The starting design is an antibody Fv whose heavy chain (HC) and light chain (LC) lie across the helices of a four helix bundle protein from Salegentibacter. Residues are numbered sequentially along each chain, not by an antibody scheme.

Target sequence: MFRAIEESFYFKIGIVIEEADECIFWIEFAKDENLINETDSKELIVEAKELTSIFITSRITAVRNQNSGK

Starting design: VH: QVQLVQSGAELKKPGASVKLSCKASGYTFTTYWISWVKQATGQGLEWIGEISPRSGIDYYNEKFKGRATLTADKSTSTAYMELRSLRSEDSAVYFCARSSFVYPEFIWGTGTTVTVSS VL: DIQMTQSPSSLSASVGDRVTITCKASDHIDLLLAWYQQKPGQAPRLLISGTIILQTGVPSRFSGSGTGKDYTLTISSLQPEDFATYYCQQFKKYPLTFGGGTKVEIK

Computed backbone of the complex, before any changes:
């Protein structure tokens, strides 16, 4: 039960990380289409990376808990 | 399978410029960023900057801003770094690396030795 | 900038020894750290991503740990092919800085 819950949480975090990475792609696209300027795109990408890092860190923590077997 | 093959050694005089290349293969070039790293002989590693091949958006270590210029050519899957106004302290091995925002890791290229001497 | 302080700068060890290398960050890096191995004349090789995640093909004698500002690479039983220089790198904040390196030599 705990292992199955941890695996489900790991999978859901992976989906969030993929969606956040896709967000960075769309910011790049918006800049290429002149919907936002380069300065704004750089600021948005940095902010998106900071938010994504929270979920990347949570994913690493989940792997660590799973490996400890406790 | 992922490979980043870099251009050959360069011998330059002070004041010159150099443009280094990094040819990527084994993955979709536009889905990852390319970082550049300096390693002077017998020294550590120093991050120069990175670029998105898709959009050309780039970030630089402030130490190299104004001297280094990063570019990428999607049609040839090749990233470039130009260093201007070369000095003797620019003598180093320069690496490109594939970087990702979702995995905290670099996959390293083969390296290019640049020698700056009078 | 986040400064990465790596220690020791060098060490001598024998085959079979347990080796511990540390990196200390000047600010919290939230597990966003990689470890690399580099042999003379070669490019660095990824060993560990995200503090703990062993790269495919890297022997299980390599492990990583840490939290907050303090991170450790451990080689549980040093082998002849492990004599190299080791670097950490943080991915929390631009510029993506490296530790100064730890050279592991044969005693």
């Amino acid at each position: 039960m705990f292992r199955a819950i941890e695996e489900s949480f790991y999978f859901k975090i992976g989906i969030v990380i993929e969606e956040a990475d896709e967000c960075i792609f769309w910011i790049e696209f918006a800049k290429d289409e002149n919907l936002i300027n380069e300065t704004d795109s750089k600021e948005l990408i940095v902010e998106a990376k900071e938010l994504t890092s929270i979920f990347i860190t949570s994913r690493i923590t989940a792997v660590r808990n799973q490996n400890s077997g406790k | 399978q992922v490979q980043l093959v870099q251009s050959g050694a360069e011998l330059k005089k002070p004041g010159a410029s150099v443009k280094l290349s990094c040819k990527a293969s084994g993955y979709t070039f536009t889905t990852y960023w390319i970082s550049w790293v300096k390693q002077a002989t017998g020294q550590g590693l120093e991050w120069i900057g990175e670029i998105s091949p898709r959009s050309g958006i780039d970030y630089y270590n402030e130490k190299f801003k104004g001297r280094a210029t990063l570019t990428a050519d999607k049609s040839t899957s090749t990233a470039y770094m130009e260093l201007r106004s070369l000095r003797s302290e620019d003598s180093a091995v320069y690496f490109c690396a594939r970087s990702s925002f979702v995995y905290p890791e670099f996959i390293w290229g083969t390296g290019t030795t640049v020698t700056v001497s009078s | 900038d986040i400064q990465m302080t790596q220690s020791p700068s060098s060490l001598s060890a024998s085959v079979g020894d347990r080796v511990t290398i540390t990196c200390k960050a000047s600010d919290h890096i939230d597990l966003l750290l990689a470890w690399y191995q580099q042999k003379p004349g070669q490019a660095p090789r990824l060993l560990i991503s995200g503090t703990i995640i062993l790269q495919t093909g890297v022997p299980s004698r390599f492990s990583g740990s840490g939290t907050g500002k303090d991170y450790t690479l451990t080689i549980s039983s040093l082998q002849p092919e492990d004599f190299a220089t080791y670097y950490c790198q943080q991915f929390k904040k631009y510029p993506l800085t490296f530790g100064g390196g730890t050279k592991v030599e044969i005693k």

CDR-H2 covers the target's E28, K31 and K42, while CDR-H3 reaches its I17, D21, I24 and K49. The LC rests on the target's stretch from I56 to R64. All structures and binding effects here are computed rather than measured, so they may be mistaken. Each round is compared with the reference, the best design up to that point.

What happens if we combine HC I57T and D58M in CDR-H2 with LC I52V in CDR-L2?

Result: The design is predicted to bind more weakly. HC I57 touches the target's E28, K31, K42 and I45, whereas threonine reaches only K42. HC M58 removes a like-charge approach to target E38 but gives up the salt bridge to K42. LC V52 keeps target R64 and loses I60 and V63. Any of these losses could contribute.

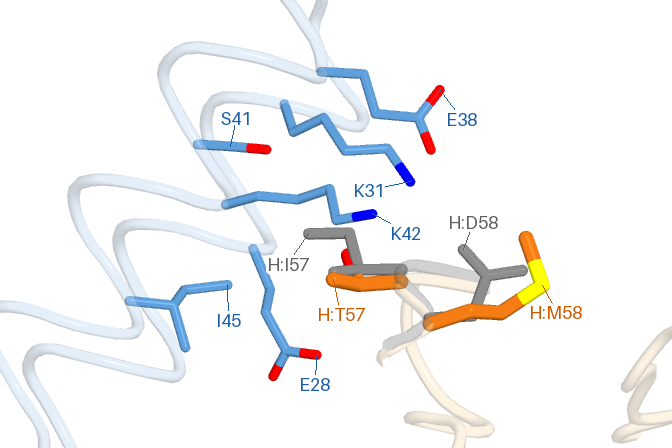
HC I57T and D58M near target E28, K31, E38, K42 and I45, with old side chains gray, new ones orange and target residues blue. Each close-up shows one of several predicted models, with close polar atoms joined by dashes; the text counts only contacts that most of the models share.

What about HC S100R and P104Q in CDR-H3, together with LC Q55R in CDR-L2?

Result: These substitutions are expected to help, and all three enter the reference. HC S100 has no lasting contact, but arginine lies against target I17 and forms salt bridges to E18 and D21. HC Q104 hydrogen bonds to target K49, although HC E50 loses its salt bridge to that lysine. Neither residue at LC 55 engages the target steadily. The new charge pairing is a plausible cause, but this round cannot divide the credit.

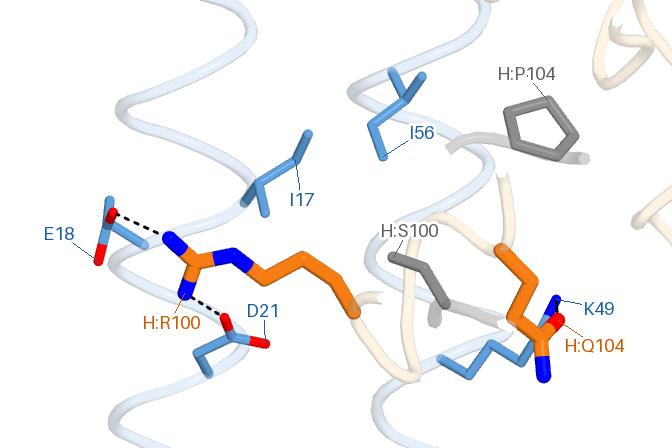
HC S100R and P104Q with target I17, E18, D21, K49 and I56.

How does LC Y94L, in CDR-L3, fare on its own?

Result: It is predicted to improve binding and is carried forward. The tyrosine's initial hydrogen bond to target K49 is already absent in the reference, and leucine makes no steady contact either. Elsewhere, HC W33 and I57 regain contact with target I45. The effect may be indirect, since local contacts do not explain it.

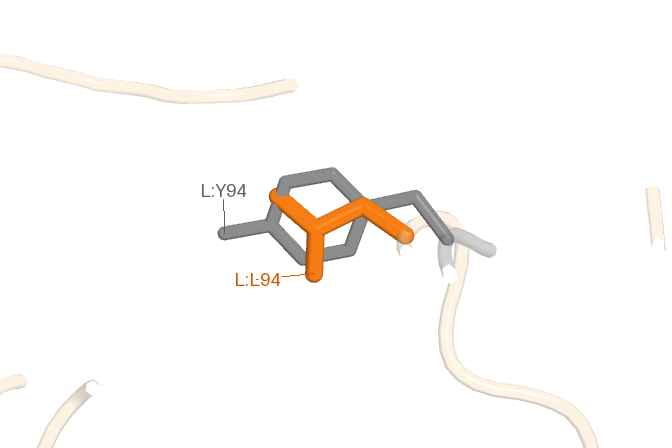
LC Y94L, with no target residue near enough to be drawn.

Suppose we make HC R54N in CDR-H2, HC Y103T in CDR-H3 and LC I52F?

Result: Binding is predicted to be much weaker. In the reference, HC R54 pairs with the target's D21 and E28 and leans on F25. Short, neutral asparagine retains only E28, through a hydrogen bond and packing. HC T103 keeps target I17 but loses I13 and I56, and LC F52 holds only target I60, losing V63 and R64. Three patches thin out at once, so none can take the blame alone.

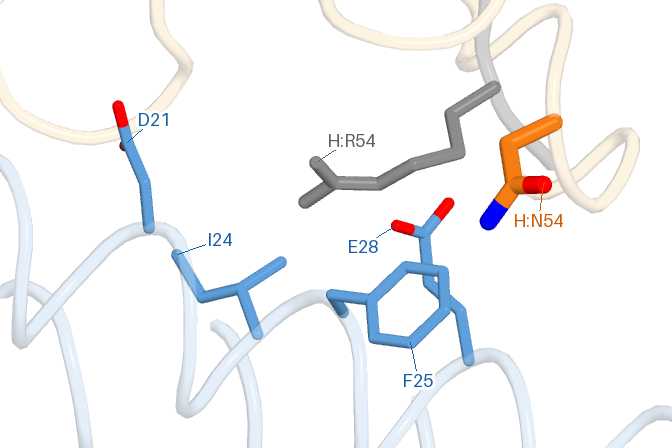
HC R54N beside target D21, I24, F25 and E28.

How does CDR-H2 respond to HC R54E, I57F and Y59D?

Result: The trio is expected to hurt badly. HC E54 makes no lasting contact, plausibly because the target's acidic D21 and E28 repel it. HC F57 keeps target E28 and I45 but loses K31 and K42. HC D59 gives up the tyrosine's packing on target K42 and V46 and its hydrogen bond to the K42 backbone. The binder also shifts its position.

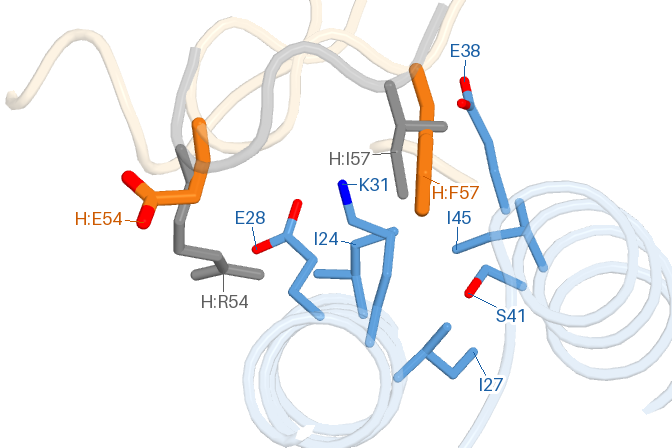
HC I57F and R54E among target I24, E28, K31, E38 and I45.

What do HC S52Y and Y59F in CDR-H2 do alongside LC I53V in CDR-L2?

Result: Together they are predicted to impair binding severely. HC Y52 trades serine's hydrogen bond to target E28 for packing against I24 and E28. HC F59 touches target K42, I45 and V46 but has no hydroxyl for the K42 backbone. LC V53 no longer reaches target F9 and Y10. The added packing apparently cannot offset these combined losses.

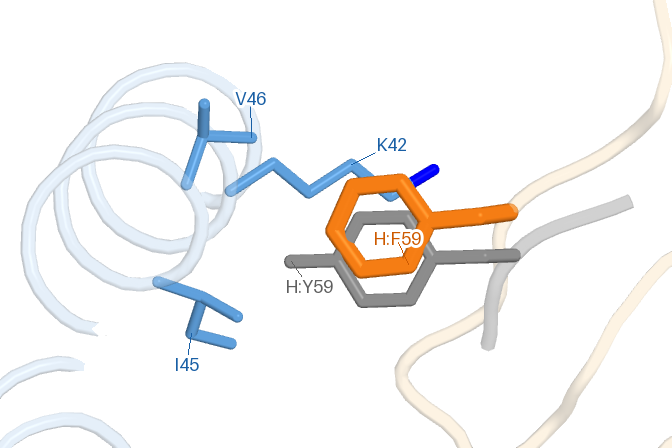
HC Y59F against target K42, I45 and V46.

What if we remove just a hydroxyl, with HC Y103F?

Result: Predicted binding is essentially unchanged, and the reference stays. Phenylalanine still rests on target I17 and I56, though it loses I13. On this hydrophobic patch, the ring seems to matter more than the hydroxyl.

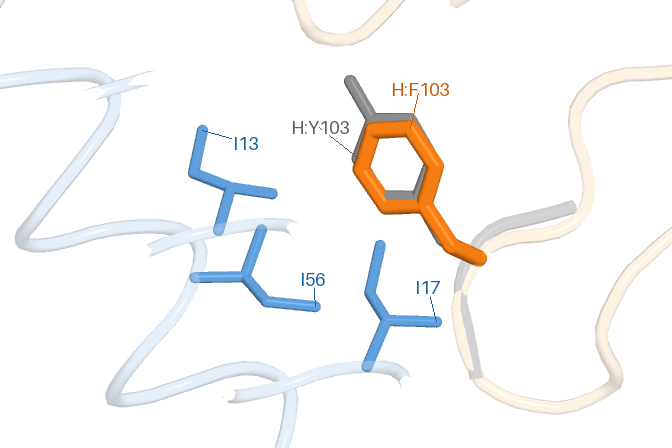
HC Y103F with target I13, I17 and I56.

And HC R54V by itself?

Result: This substitution is expected to hurt. Valine touches target E28 but loses F25 and the salt bridges to D21 and E28. With no other substitution present, we can infer that arginine's charge and reach suit this site, consistent with the asparagine and glutamate rounds.

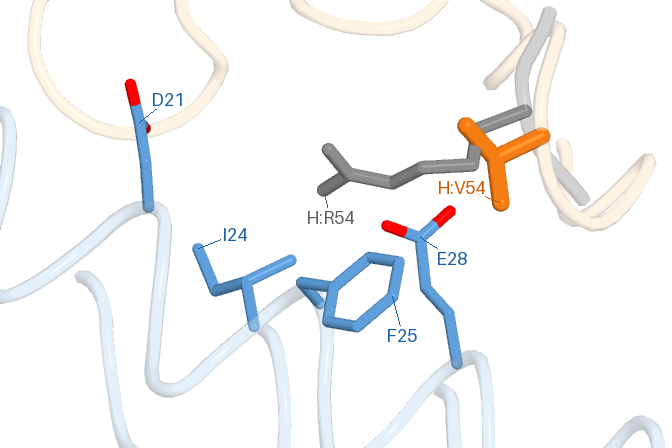
HC R54V near target D21, I24, F25 and E28.

What follows from HC V102S in CDR-H3?

Result: The variant is predicted to bind more weakly. Valine nestles among the target's I17, A20, K49 and T52, and serine exchanges all of that for a hydrogen bond to D21. A polar bond that must compete with water is probably poor compensation for the lost nonpolar packing.

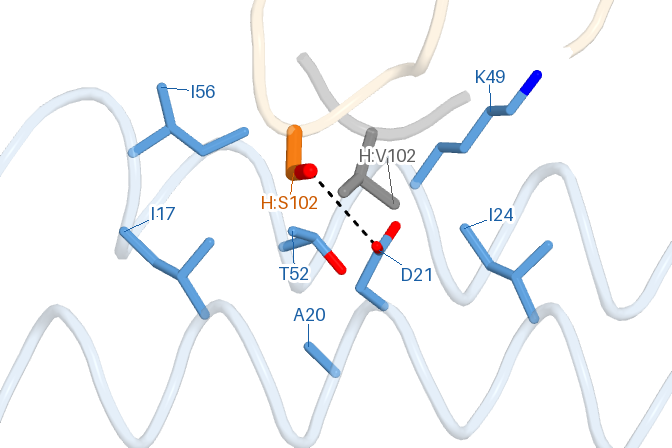
HC V102S amid target I17, A20, D21, K49 and T52.

How does a different ring behave in HC Y59W?

Result: Tryptophan is predicted to impair binding. It still lies on target K42 and V46, but the hydrogen bond to the K42 backbone disappears, and HC W33 and I57 lose target I45. Aspartate and phenylalanine also lack that bond, suggesting that tyrosine's particular pairing of ring and hydroxyl fits here.

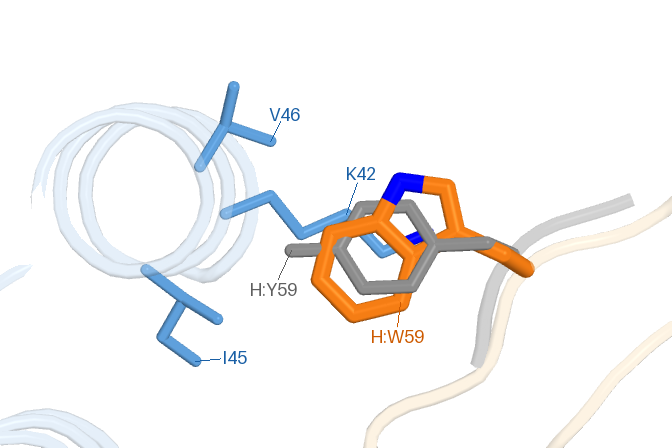
HC Y59W beside target K42, I45 and V46.

What happens when HC R54V is joined by LC L32S in CDR-L1 and LC R55F?

Result: The combination is expected to hurt greatly. HC V54 again lacks the salt bridges and now only grazes target E28 and D32. LC L32 brushes target S53, I56 and T57, while serine brushes only S53 and I56. LC F55 loses the arginine's faint touch on target Y10. The setback exceeds that of HC R54V alone, so the LC substitutions probably add to it, though their slight contacts hardly explain why.

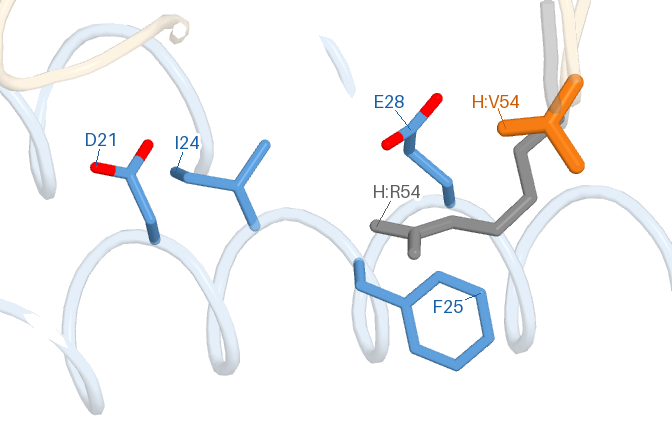
HC R54V with target D21, I24, F25 and E28.

Where do HC S55F and I57P in CDR-H2, plus HC R100Y, take us?

Result: Far weaker binding is predicted. The complex cannot be modelled with confidence, so we cannot describe new contacts. In the reference, HC S55 hydrogen bonds to target E28 and, through backbone, to K31. HC I57 spans target E28 to I45, and HC R100 pairs with target D21. Added bulk, a proline-constrained loop and lost charge could each contribute.

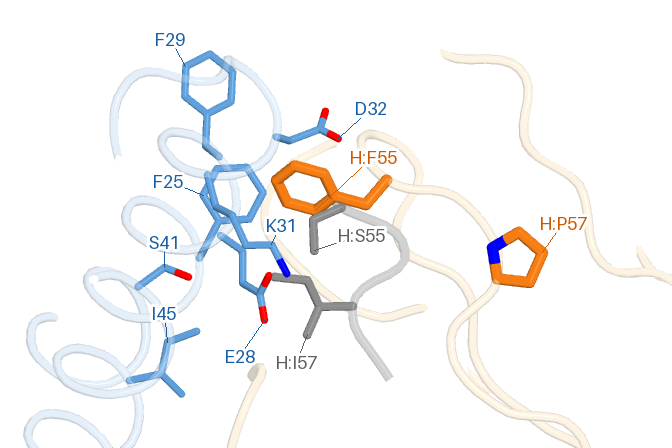
HC S55F and I57P near target F25, E28, K31, D32 and I45.

What does LC L32R do alone?

Result: It is predicted to impair binding sharply. Arginine presses on target S53 and I56, where leucine makes only glancing contact. Meanwhile HC W33 loses target I45 and HC V102 loses target I17. A bulky, charged group against this uncharged patch may be costly and may unsettle the HC.

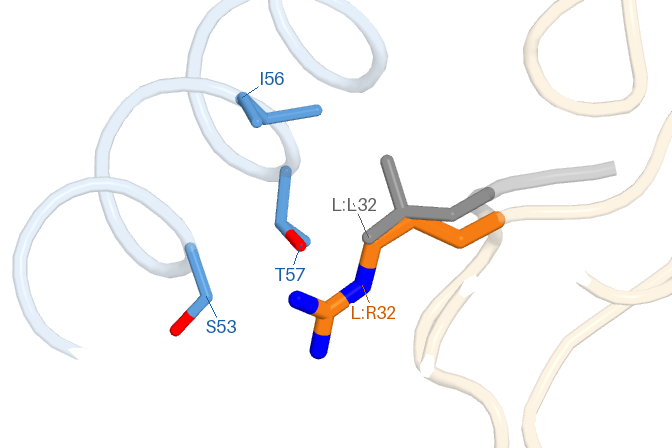
LC L32R facing target S53, I56 and T57.

And LC L32M at the same position?

Result: Methionine is expected to make little difference, so the reference keeps leucine. It settles more fully against target S53, I56 and T57 without a predicted gain. The site seems to tolerate a nonpolar side chain of similar size, and closer contact alone earns nothing.

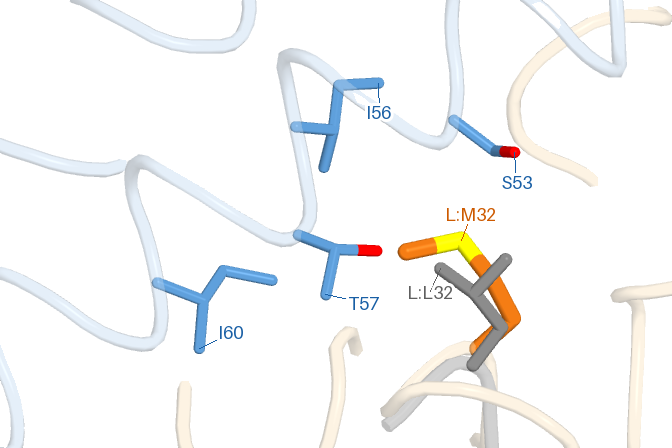
LC L32M with target S53, I56, T57 and I60.

What if HC R100S restores the starting serine?

Result: The reversion is predicted to bind more weakly. Serine loses both the packing on target I17 and the salt bridge to D21. This isolates one member of the earlier trio and supports a contribution from the arginine, while leaving those of HC Q104 and LC R55 unresolved.

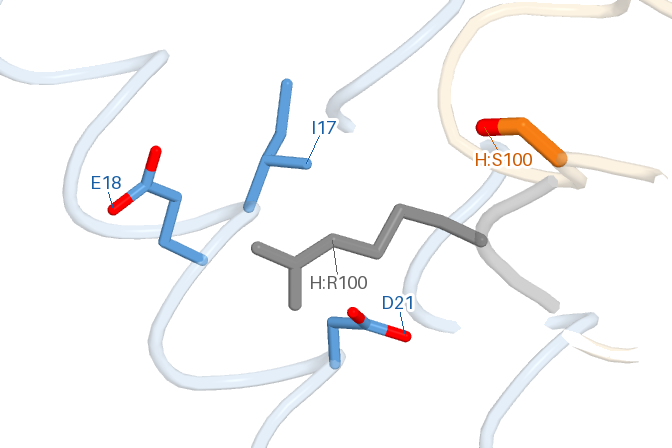
HC R100S near target I17, E18 and D21.

The best design overall carries HC S100R and P104Q with LC Q55R and Y94L. It is predicted to bind much more tightly than the starting design, and its interface is modelled with confidence.

Final design: VH: QVQLVQSGAELKKPGASVKLSCKASGYTFTTYWISWVKQATGQGLEWIGEISPRSGIDYYNEKFKGRATLTADKSTSTAYMELRSLRSEDSAVYFCARSRFVYQEFIWGTGTTVTVSS VL: DIQMTQSPSSLSASVGDRVTITCKASDHIDLLLAWYQQKPGQAPRLLISGTIILRTGVPSRFSGSGTGKDYTLTISSLQPEDFATYYCQQFKKLPLTFGGGTKVEIK

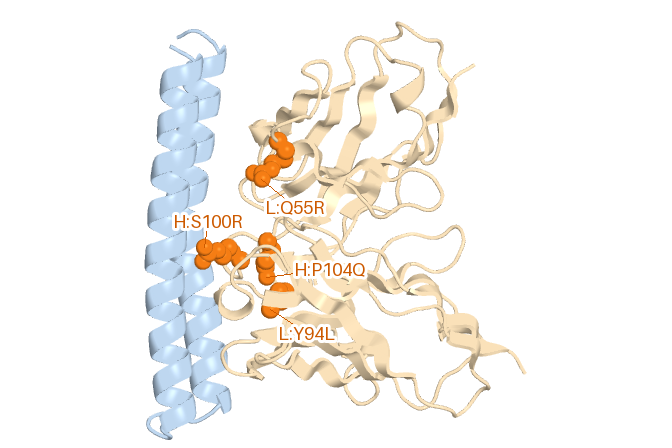
The whole final complex, with the target pale blue, the binder pale orange and side chains that differ from the start as orange spheres.

So what does this target want? The predictions favor long, positive side chains at HC 54 and 100, facing the target's acidic D21 and E28. They favor nonpolar packing from HC V102 around target I17 and A20, and either tyrosine or phenylalanine at HC 103 against target I17 and I56. HC 59 does best as tyrosine, bonded to the target's K42 backbone. LC 32 accepts leucine or methionine, and leucine is preferred to tyrosine at LC 94 for unclear reasons.

The evidence is weaker for positions changed only in groups. It supports keeping HC S52 and S55 as small hydrogen bond partners for target E28, HC I57 and D58 beside target K42, HC Q104 at target K49, and LC I52 and I53 on the target's hydrophobic side chains. The predictions argue against stripping positive charge from the acidic patch, trading snug nonpolar packing for a lone hydrogen bond, and placing arginine against the target's S53 and I56.